# Fitting a nanobody to the helices of a tail assembly chaperone

This site on a tail assembly chaperone mixes two kinds of chemistry. Its helices expose methionine, isoleucine and aromatic side chains, bordered by a basic loop and by acidic and polar groups, so a binder has to cover greasy surface without leaving charges buried and unpaired. All structures and outcomes here are computed predictions, not measurements, and real binding may differ.

Target sequence: MAAKNATPYVHIVEIEGVEKKINLKPFGSVPSGVIRRNRKNPEEGMWEIFEWGAVSEADLAVFDELPLTEVEDLFTAWQEAGQVTVGE

Starting nanobody: DVQLVESGGGLVNPGGSLRLSCAASGRTISTDSMGWFRQAPGKEREFVVAINNLEWEKDAVSLEGRFTISRDNAKNTVYLQINSLRPEDTAVYYCASTRRPNIFRGDSPSSYDYWGQGTLVTVSS

Computed backbone of the complex, before any changes:
Amino acid sequence: MAAKNATPYVHIVEIEGVEKKINLKPFGSVPSGVIRRNRKNPEEGMWEIFEWGAVSEADLAVFDELPLTEVEDLFTAWQEAGQVTVGE
Amino acid sequence: DVQLVESGGGLVNPGGSLRLSCAASGRTISTDSMGWFRQAPGKEREFVVAINNLEWEKDAVSLEGRFTISRDNAKNTVYLQINSLRPEDTAVYYCASTRRPNIFRGDSPSSYDYWGQGTLVTVSS
């Protein structure tokens, strides 16, 4: 585990009028093997990244309620939050 | 505010190969999602192949792997390698880009923000 900022990424969603959280490991900690194995299969790659990134099964349960458009938005936000331009 | 310019189209024989280029200016595209689309006369624009900012690739299954995208960041350019050309590959080929990852929507024209003007590929019958 590369723990260069172990603070989870927290994404807030509204499902059926109820606010819920999805806690994910920092995107920058994603194992390179997850990226490499999925170079030709992006949809499975995204599922594998979320399965790796979810802090708990409860986070996956909330994730499973999201429409696909919100999954893409979550992925974008998570990736952007994990991008650091300072010299780390 | 990126400009995309496709080149490399022309007349080719069936069974041949061709490499199209998409040169970008105005912005570095090294972290963009890039796609190739094509439009034959009288048909809708069709997805060919895409590569996202993680270097993940998606291609149109119906094209049987004959189309390969690649990126040359030093030249701020993406390429489309077309192999085993067939008359039905005759079309105008378009390059497109977006900053979004486009994982699920990479095959949708509406998910791209910038488009080139296209380059014509004609495969003789």

Numbering runs sequentially along each chain, not by an antibody scheme. The nanobody initially touches the target through Leu54, Trp56 and Glu57 in CDR2 and Pro101, Ile103 and Phe104 in CDR3. Each variant is built on and compared with the reference, the best design so far.

## The surface around target Met46

With W56T/I103N, the modelled complex seems far more loosely bound. In the reference, binder Trp56 hydrogen-bonds to the backbone of target Ile35 and, together with binder Ile103, covers target Pro42 and Met46. The variant cannot be placed reliably, plausibly because small polar groups cannot replace that cover, though the two mutations are not separated.

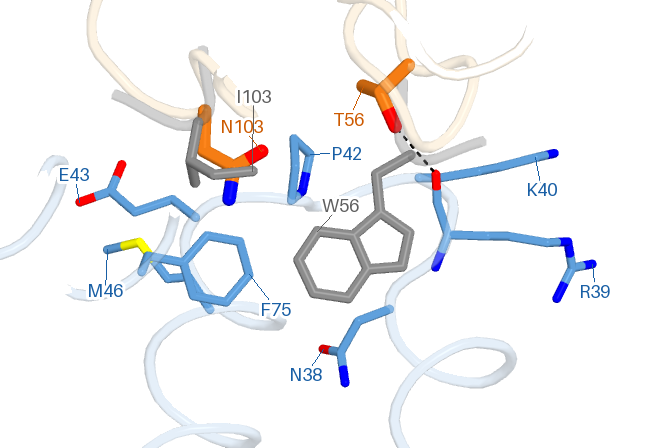
W56T/I103N near target Arg39, Pro42, Met46 and Phe75, with old side chains gray, new ones orange and target residues blue. These views use one predicted model apiece and draw its polar contacts as dashes; only those that persist from model to model count as bonds in the text.

The P101V/I103V/F104S variant's predicted affinity is roughly maintained, and the reference stays. Both valines keep contact with target Phe75. Ser104 gives up the ring's packing against target Met46, Trp47 and Leu68 but adds a hydrogen bond to target Glu72, which also gains a salt bridge from binder Arg105. These polar gains may offset the loss.

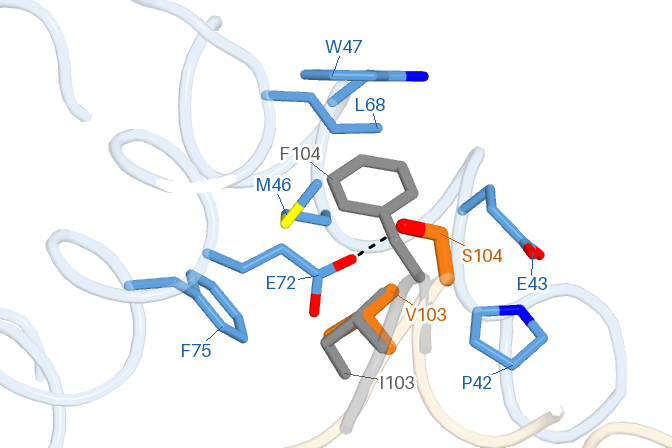
I103V/F104S with target Met46, Trp47, Leu68 and Glu72.

## The target's basic loop and its surroundings

When E57Y/N102F is applied, binding is expected to strengthen, and this becomes the reference. Tyr57 loses the salt bridge to target Lys40 but still lies against it and keeps the backbone hydrogen bond to target Arg39. Where Asn102 only grazes target Glu72, Phe102 reaches Pro42, Met46 and Phe75, partly taking over from binder Ile103. That nonpolar burial is the likelier source of the gain, although the mutations arrive together.

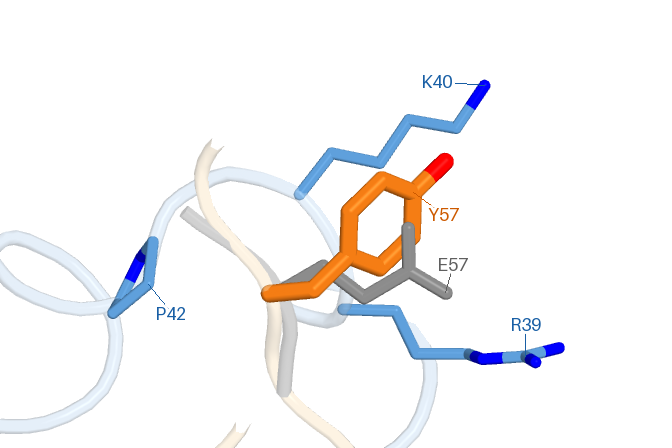
E57Y beside target Arg39, Lys40 and Pro42.

The E55G variant is predicted to bind the target better, and Gly55 is carried forward. Glutamate and glycine both merely brush target Arg39, so contacts do not explain the result. Glycine may allow a backbone turn that better seats its neighbours, Leu54 and Trp56.

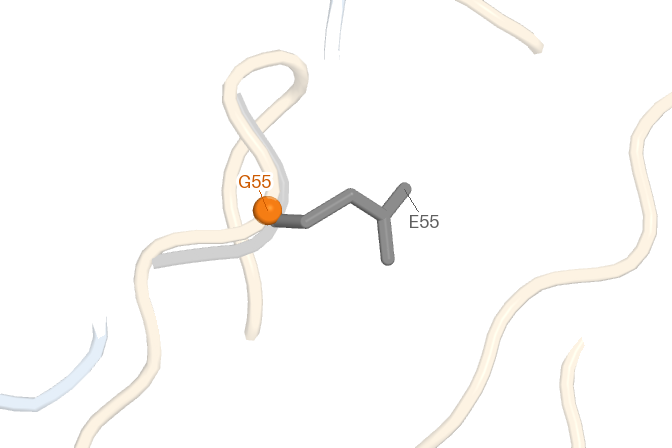
E55G, with no target residue close enough to draw.

For the Y57E/F102D/G106S variant, the computed strength of binding shrinks. Glu57 recovers the salt bridge to target Lys40, but Asp102 leaves the nonpolar patch and hardly reaches target Thr76. Binder position 106 makes no lasting contact either way. The nanobody shifts, breaking the links from its Asn53 to target Gln79 and from its Arg100 to target Glu72. The restored charge pair apparently cannot pay for all this.

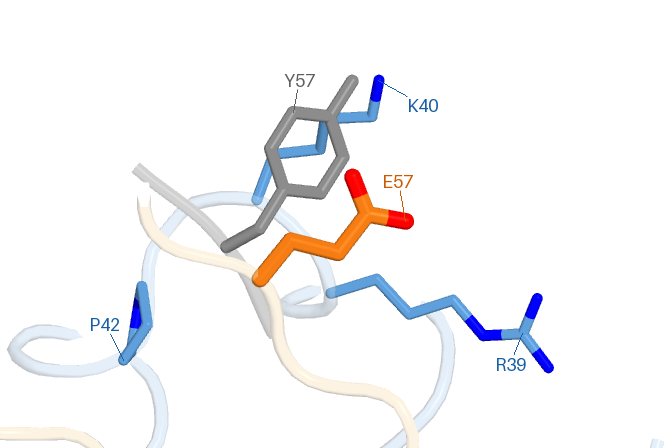
Y57E beside target Arg39, Lys40 and Pro42.

Given G55H, predicted binding drops. Histidine, like glycine, scarcely meets target Arg39. With glutamate and histidine each faring worse than glycine, a conformational preference looks more likely than a problem with negative charge.

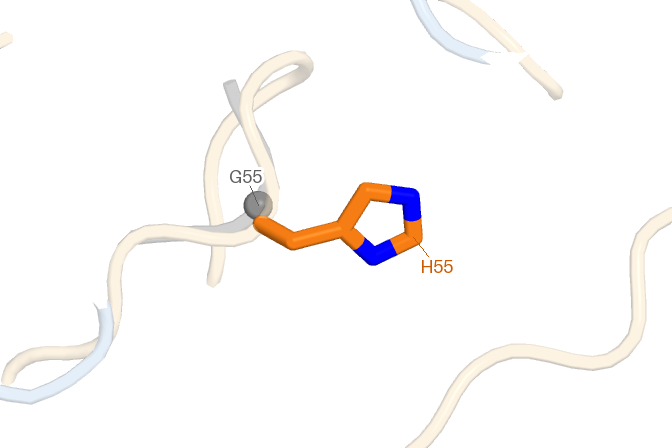
G55H, with no target residue within drawing range.

With S30Q/N53G/Y57F, the modelled complex seems about as tightly bound, so the reference is unchanged. Binder position 30 stays out of the interface. Gly53 loses the hydrogen bond to target Gln79, which binder Thr31 now touches. Phe57 keeps the backbone bond to target Arg39 and rests against Arg39 and Lys40, suggesting that the tyrosine hydroxyl is dispensable.

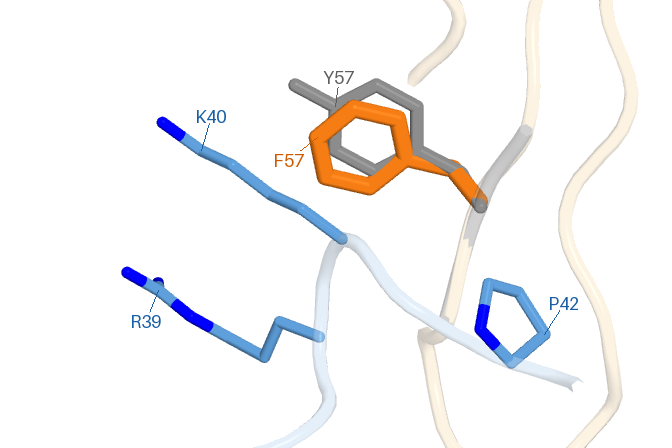
Y57F beside target Arg39, Lys40 and Pro42.

The S30W/L54Y/G55N variant's predicted affinity decreases sharply. In the reference, binder Leu54 nestles against target Ile35 and Phe75, while positions 30 and 55 contribute little contact. No dependable placement emerges for the variant, so the cause is open: tyrosine may be too large for the leucine's niche, and losing Gly55 may add to the cost.

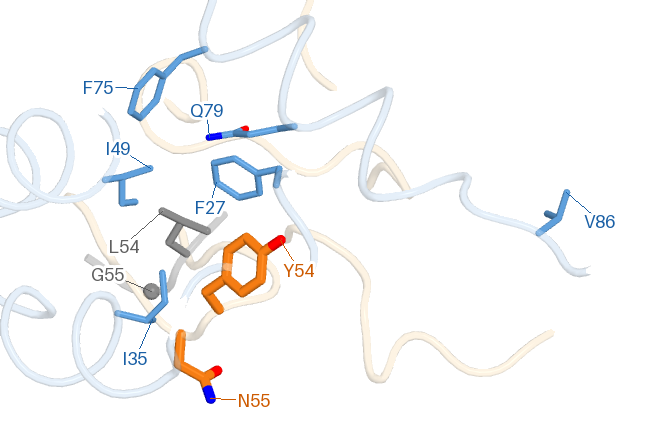
L54Y/G55N with target Phe27, Ile35, Ile49 and Phe75.

When S33T/Y57T/F102D is applied, the hold on the target is expected to weaken. Binder position 33 remains without stable contact. Thr57 keeps the backbone bond to target Arg39 and adds another hydrogen bond there, but no longer lies against Lys40. Asp102 again abandons target Pro42, Met46 and Phe75, probably because a carboxylate gains nothing there in return for shedding its water.

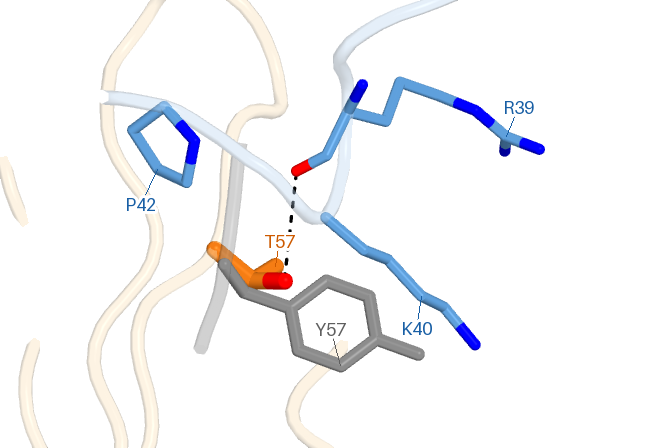
Y57T beside target Arg39, Lys40 and Pro42.

## The helical face around target Glu72 and Phe75

The G55Q/F104Q variant is predicted to bind much worse. Gln55 stays at the fringe of target Arg39. Gln104 retains the backbone bond to target Glu72 and touches Glu43 and Met46, but loses Trp47, Leu68 and Val71. Binder Phe102 also comes off target Pro42 and Met46. Since serine at 104 is tolerated in an earlier combination, the damage may owe as much to losing Gly55 and disturbing Phe102 as to the missing ring.

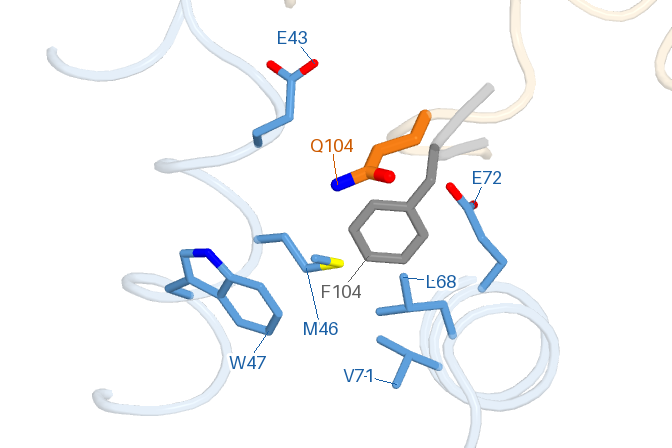
F104Q among target Met46, Trp47, Leu68, Val71 and Glu72.

For N53W/R100Y/F104D, the computed strength of binding shrinks greatly, and the model finds no convincing arrangement. The mutations remove the side chains that hydrogen-bond to target Gln79, pair with Glu72 and fill the space by Trp47 and Leu68. Asp104 would also put an acid near target Glu72 just as binder Arg100 disappears, a plausible source of repulsion.

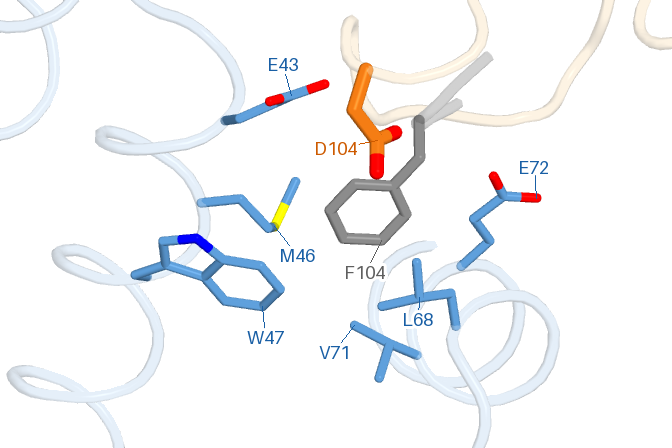
F104D laid onto the reference pose, with target Met46, Trp47, Leu68 and Glu72.

Given G55K/P101D, predicted binding drops steeply. Lys55 only skims target Arg39. Pro101 packs against target Phe75, Thr76 and Gln79, whereas Asp101 keeps the first contact and hydrogen-bonds to the other two residues. Meanwhile, binder Phe102 loses its whole nonpolar patch. Either mutation could be responsible, and the new hydrogen bonds seem poor compensation.

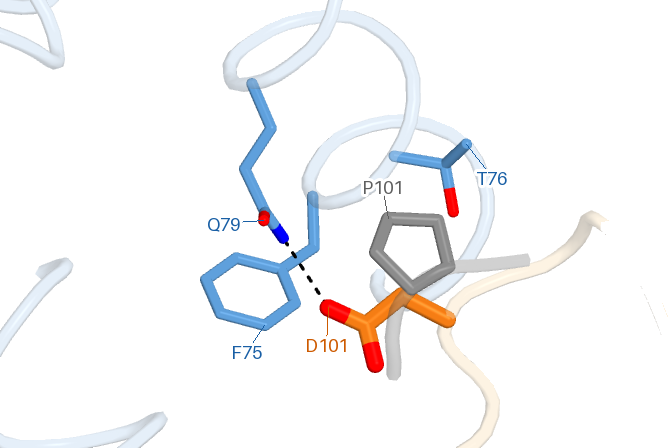
P101D against target Phe75, Thr76 and Gln79.

With Y57T/F102D/S108R, the modelled complex seems much more loosely bound. Thr57 holds only the backbone bond to target Arg39, and Asp102 trades the ring's packing for a hydrogen bond to target Thr76. Binder Arg100 loses its salt bridge to target Glu72. Neither serine nor arginine at binder position 108 engages the target steadily, so any effect there is presumably indirect.

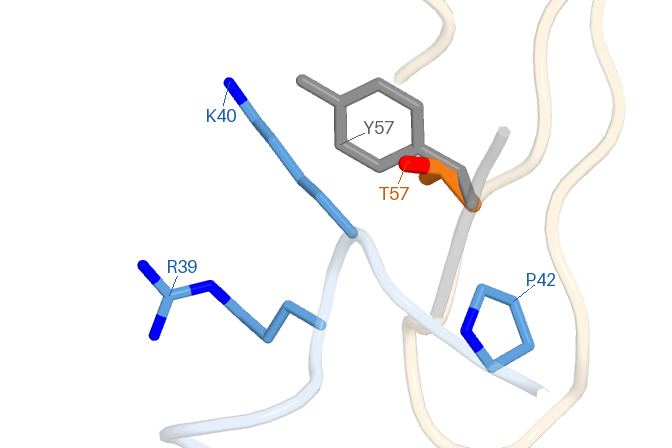
Y57T with target Arg39, Lys40 and Pro42.

The F102L variant's predicted affinity decreases sharply, and here the mutation stands alone. Leu102 fails to take up the ring's contacts with target Pro42, Met46 and Phe75, and just grazes Glu72. Binder Ile103 moves onto the patch, while the salt bridge from binder Arg100 is lost. Hydrophobicity alone thus appears insufficient: the reach and flat face of phenylalanine probably matter.

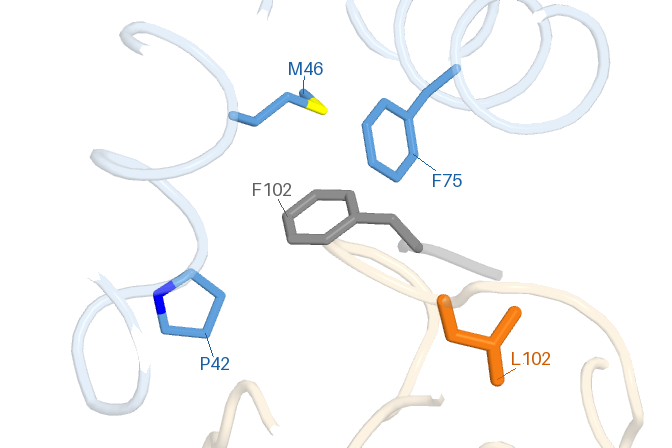
F102L with target Pro42, Met46 and Phe75.

When R100K/P101R/S108E is applied, binding is expected to strengthen, and all three mutations enter the reference. Where Arg100 pairs with target Glu72 alone, Lys100 bridges to both Glu72 and Asp73. Arg101 preserves proline's packing while hydrogen-bonding to target Gln79 and Gln83 and, through its backbone, to Thr76. Glu108, like the serine it replaces, has no stable partner. Long basic side chains seem well matched to this acidic and polar edge, though no single mutation can take the credit.

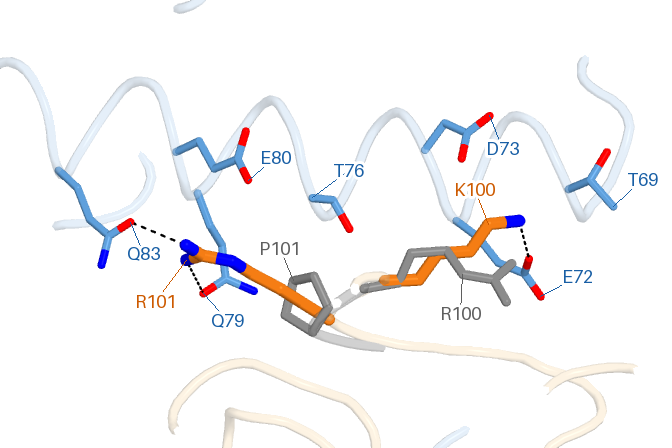
R100K/P101R with target Glu72, Asp73, Thr76, Gln79 and Gln83.

The L54V/R101Q/F104V variant is predicted to bind worse. Val54 no longer reaches target Phe75, and Gln101 lacks the hydrogen bonds to target Gln79 and Gln83. Val104 keeps its backbone bond to target Glu72 but packs only against Leu68, and binder Lys100 loses its salt bridges. A new bridge from binder Arg99 to target Glu80 apparently cannot make up for these shorter side chains.

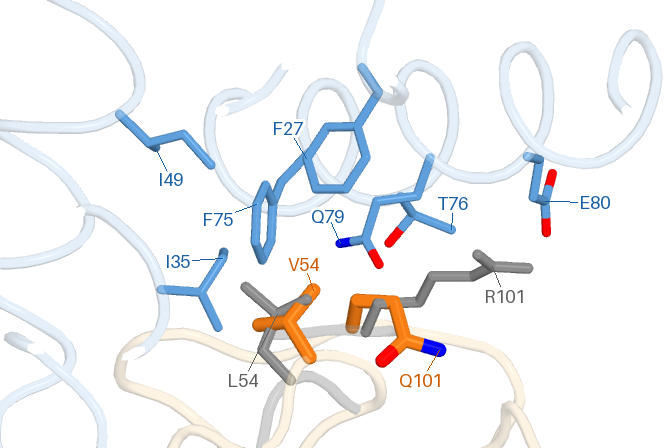
L54V/R101Q with target Phe27, Ile35, Phe75, Thr76 and Gln79.

## The interface as a whole

The best design carries E55G/E57Y/R100K/P101R/N102F/S108E. It is predicted to bind far better than the starting nanobody, with moderate confidence in the modelled interface.

Final nanobody: DVQLVESGGGLVNPGGSLRLSCAASGRTISTDSMGWFRQAPGKEREFVVAINNLGWYKDAVSLEGRFTISRDNAKNTVYLQINSLRPEDTAVYYCASTRKRFIFRGDEPSSYDYWGQGTLVTVSS

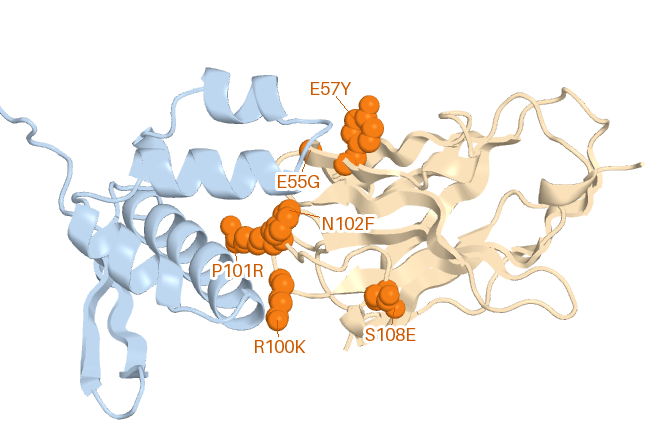
The final complex, with the target pale blue, the binder pale orange and side chains that differ from the start as orange spheres.

The predictions favor an aromatic core around target Met46, formed by binder Trp56, Phe102 and Phe104, with binder Leu54 against target Phe27, Ile35 and Phe75. The evidence is cleanest for Phe102. The others change only in combinations, one of which tolerates serine at 104.

Around that core, they favor glycine at binder position 55 and a backbone hydrogen bond from position 57 to target Arg39, with either tyrosine or phenylalanine apparently acceptable there. Long basic residues at binder positions 100 and 101 suit the target's Glu72, Asp73, Gln79 and Gln83.

Designs fare worse in the model when they replace Gly55, put leucine at 102, or include aspartate at 101, 102 or 104. Above all, an added hydrogen bond or salt bridge appears a poor trade if Phe102 leaves its nonpolar patch.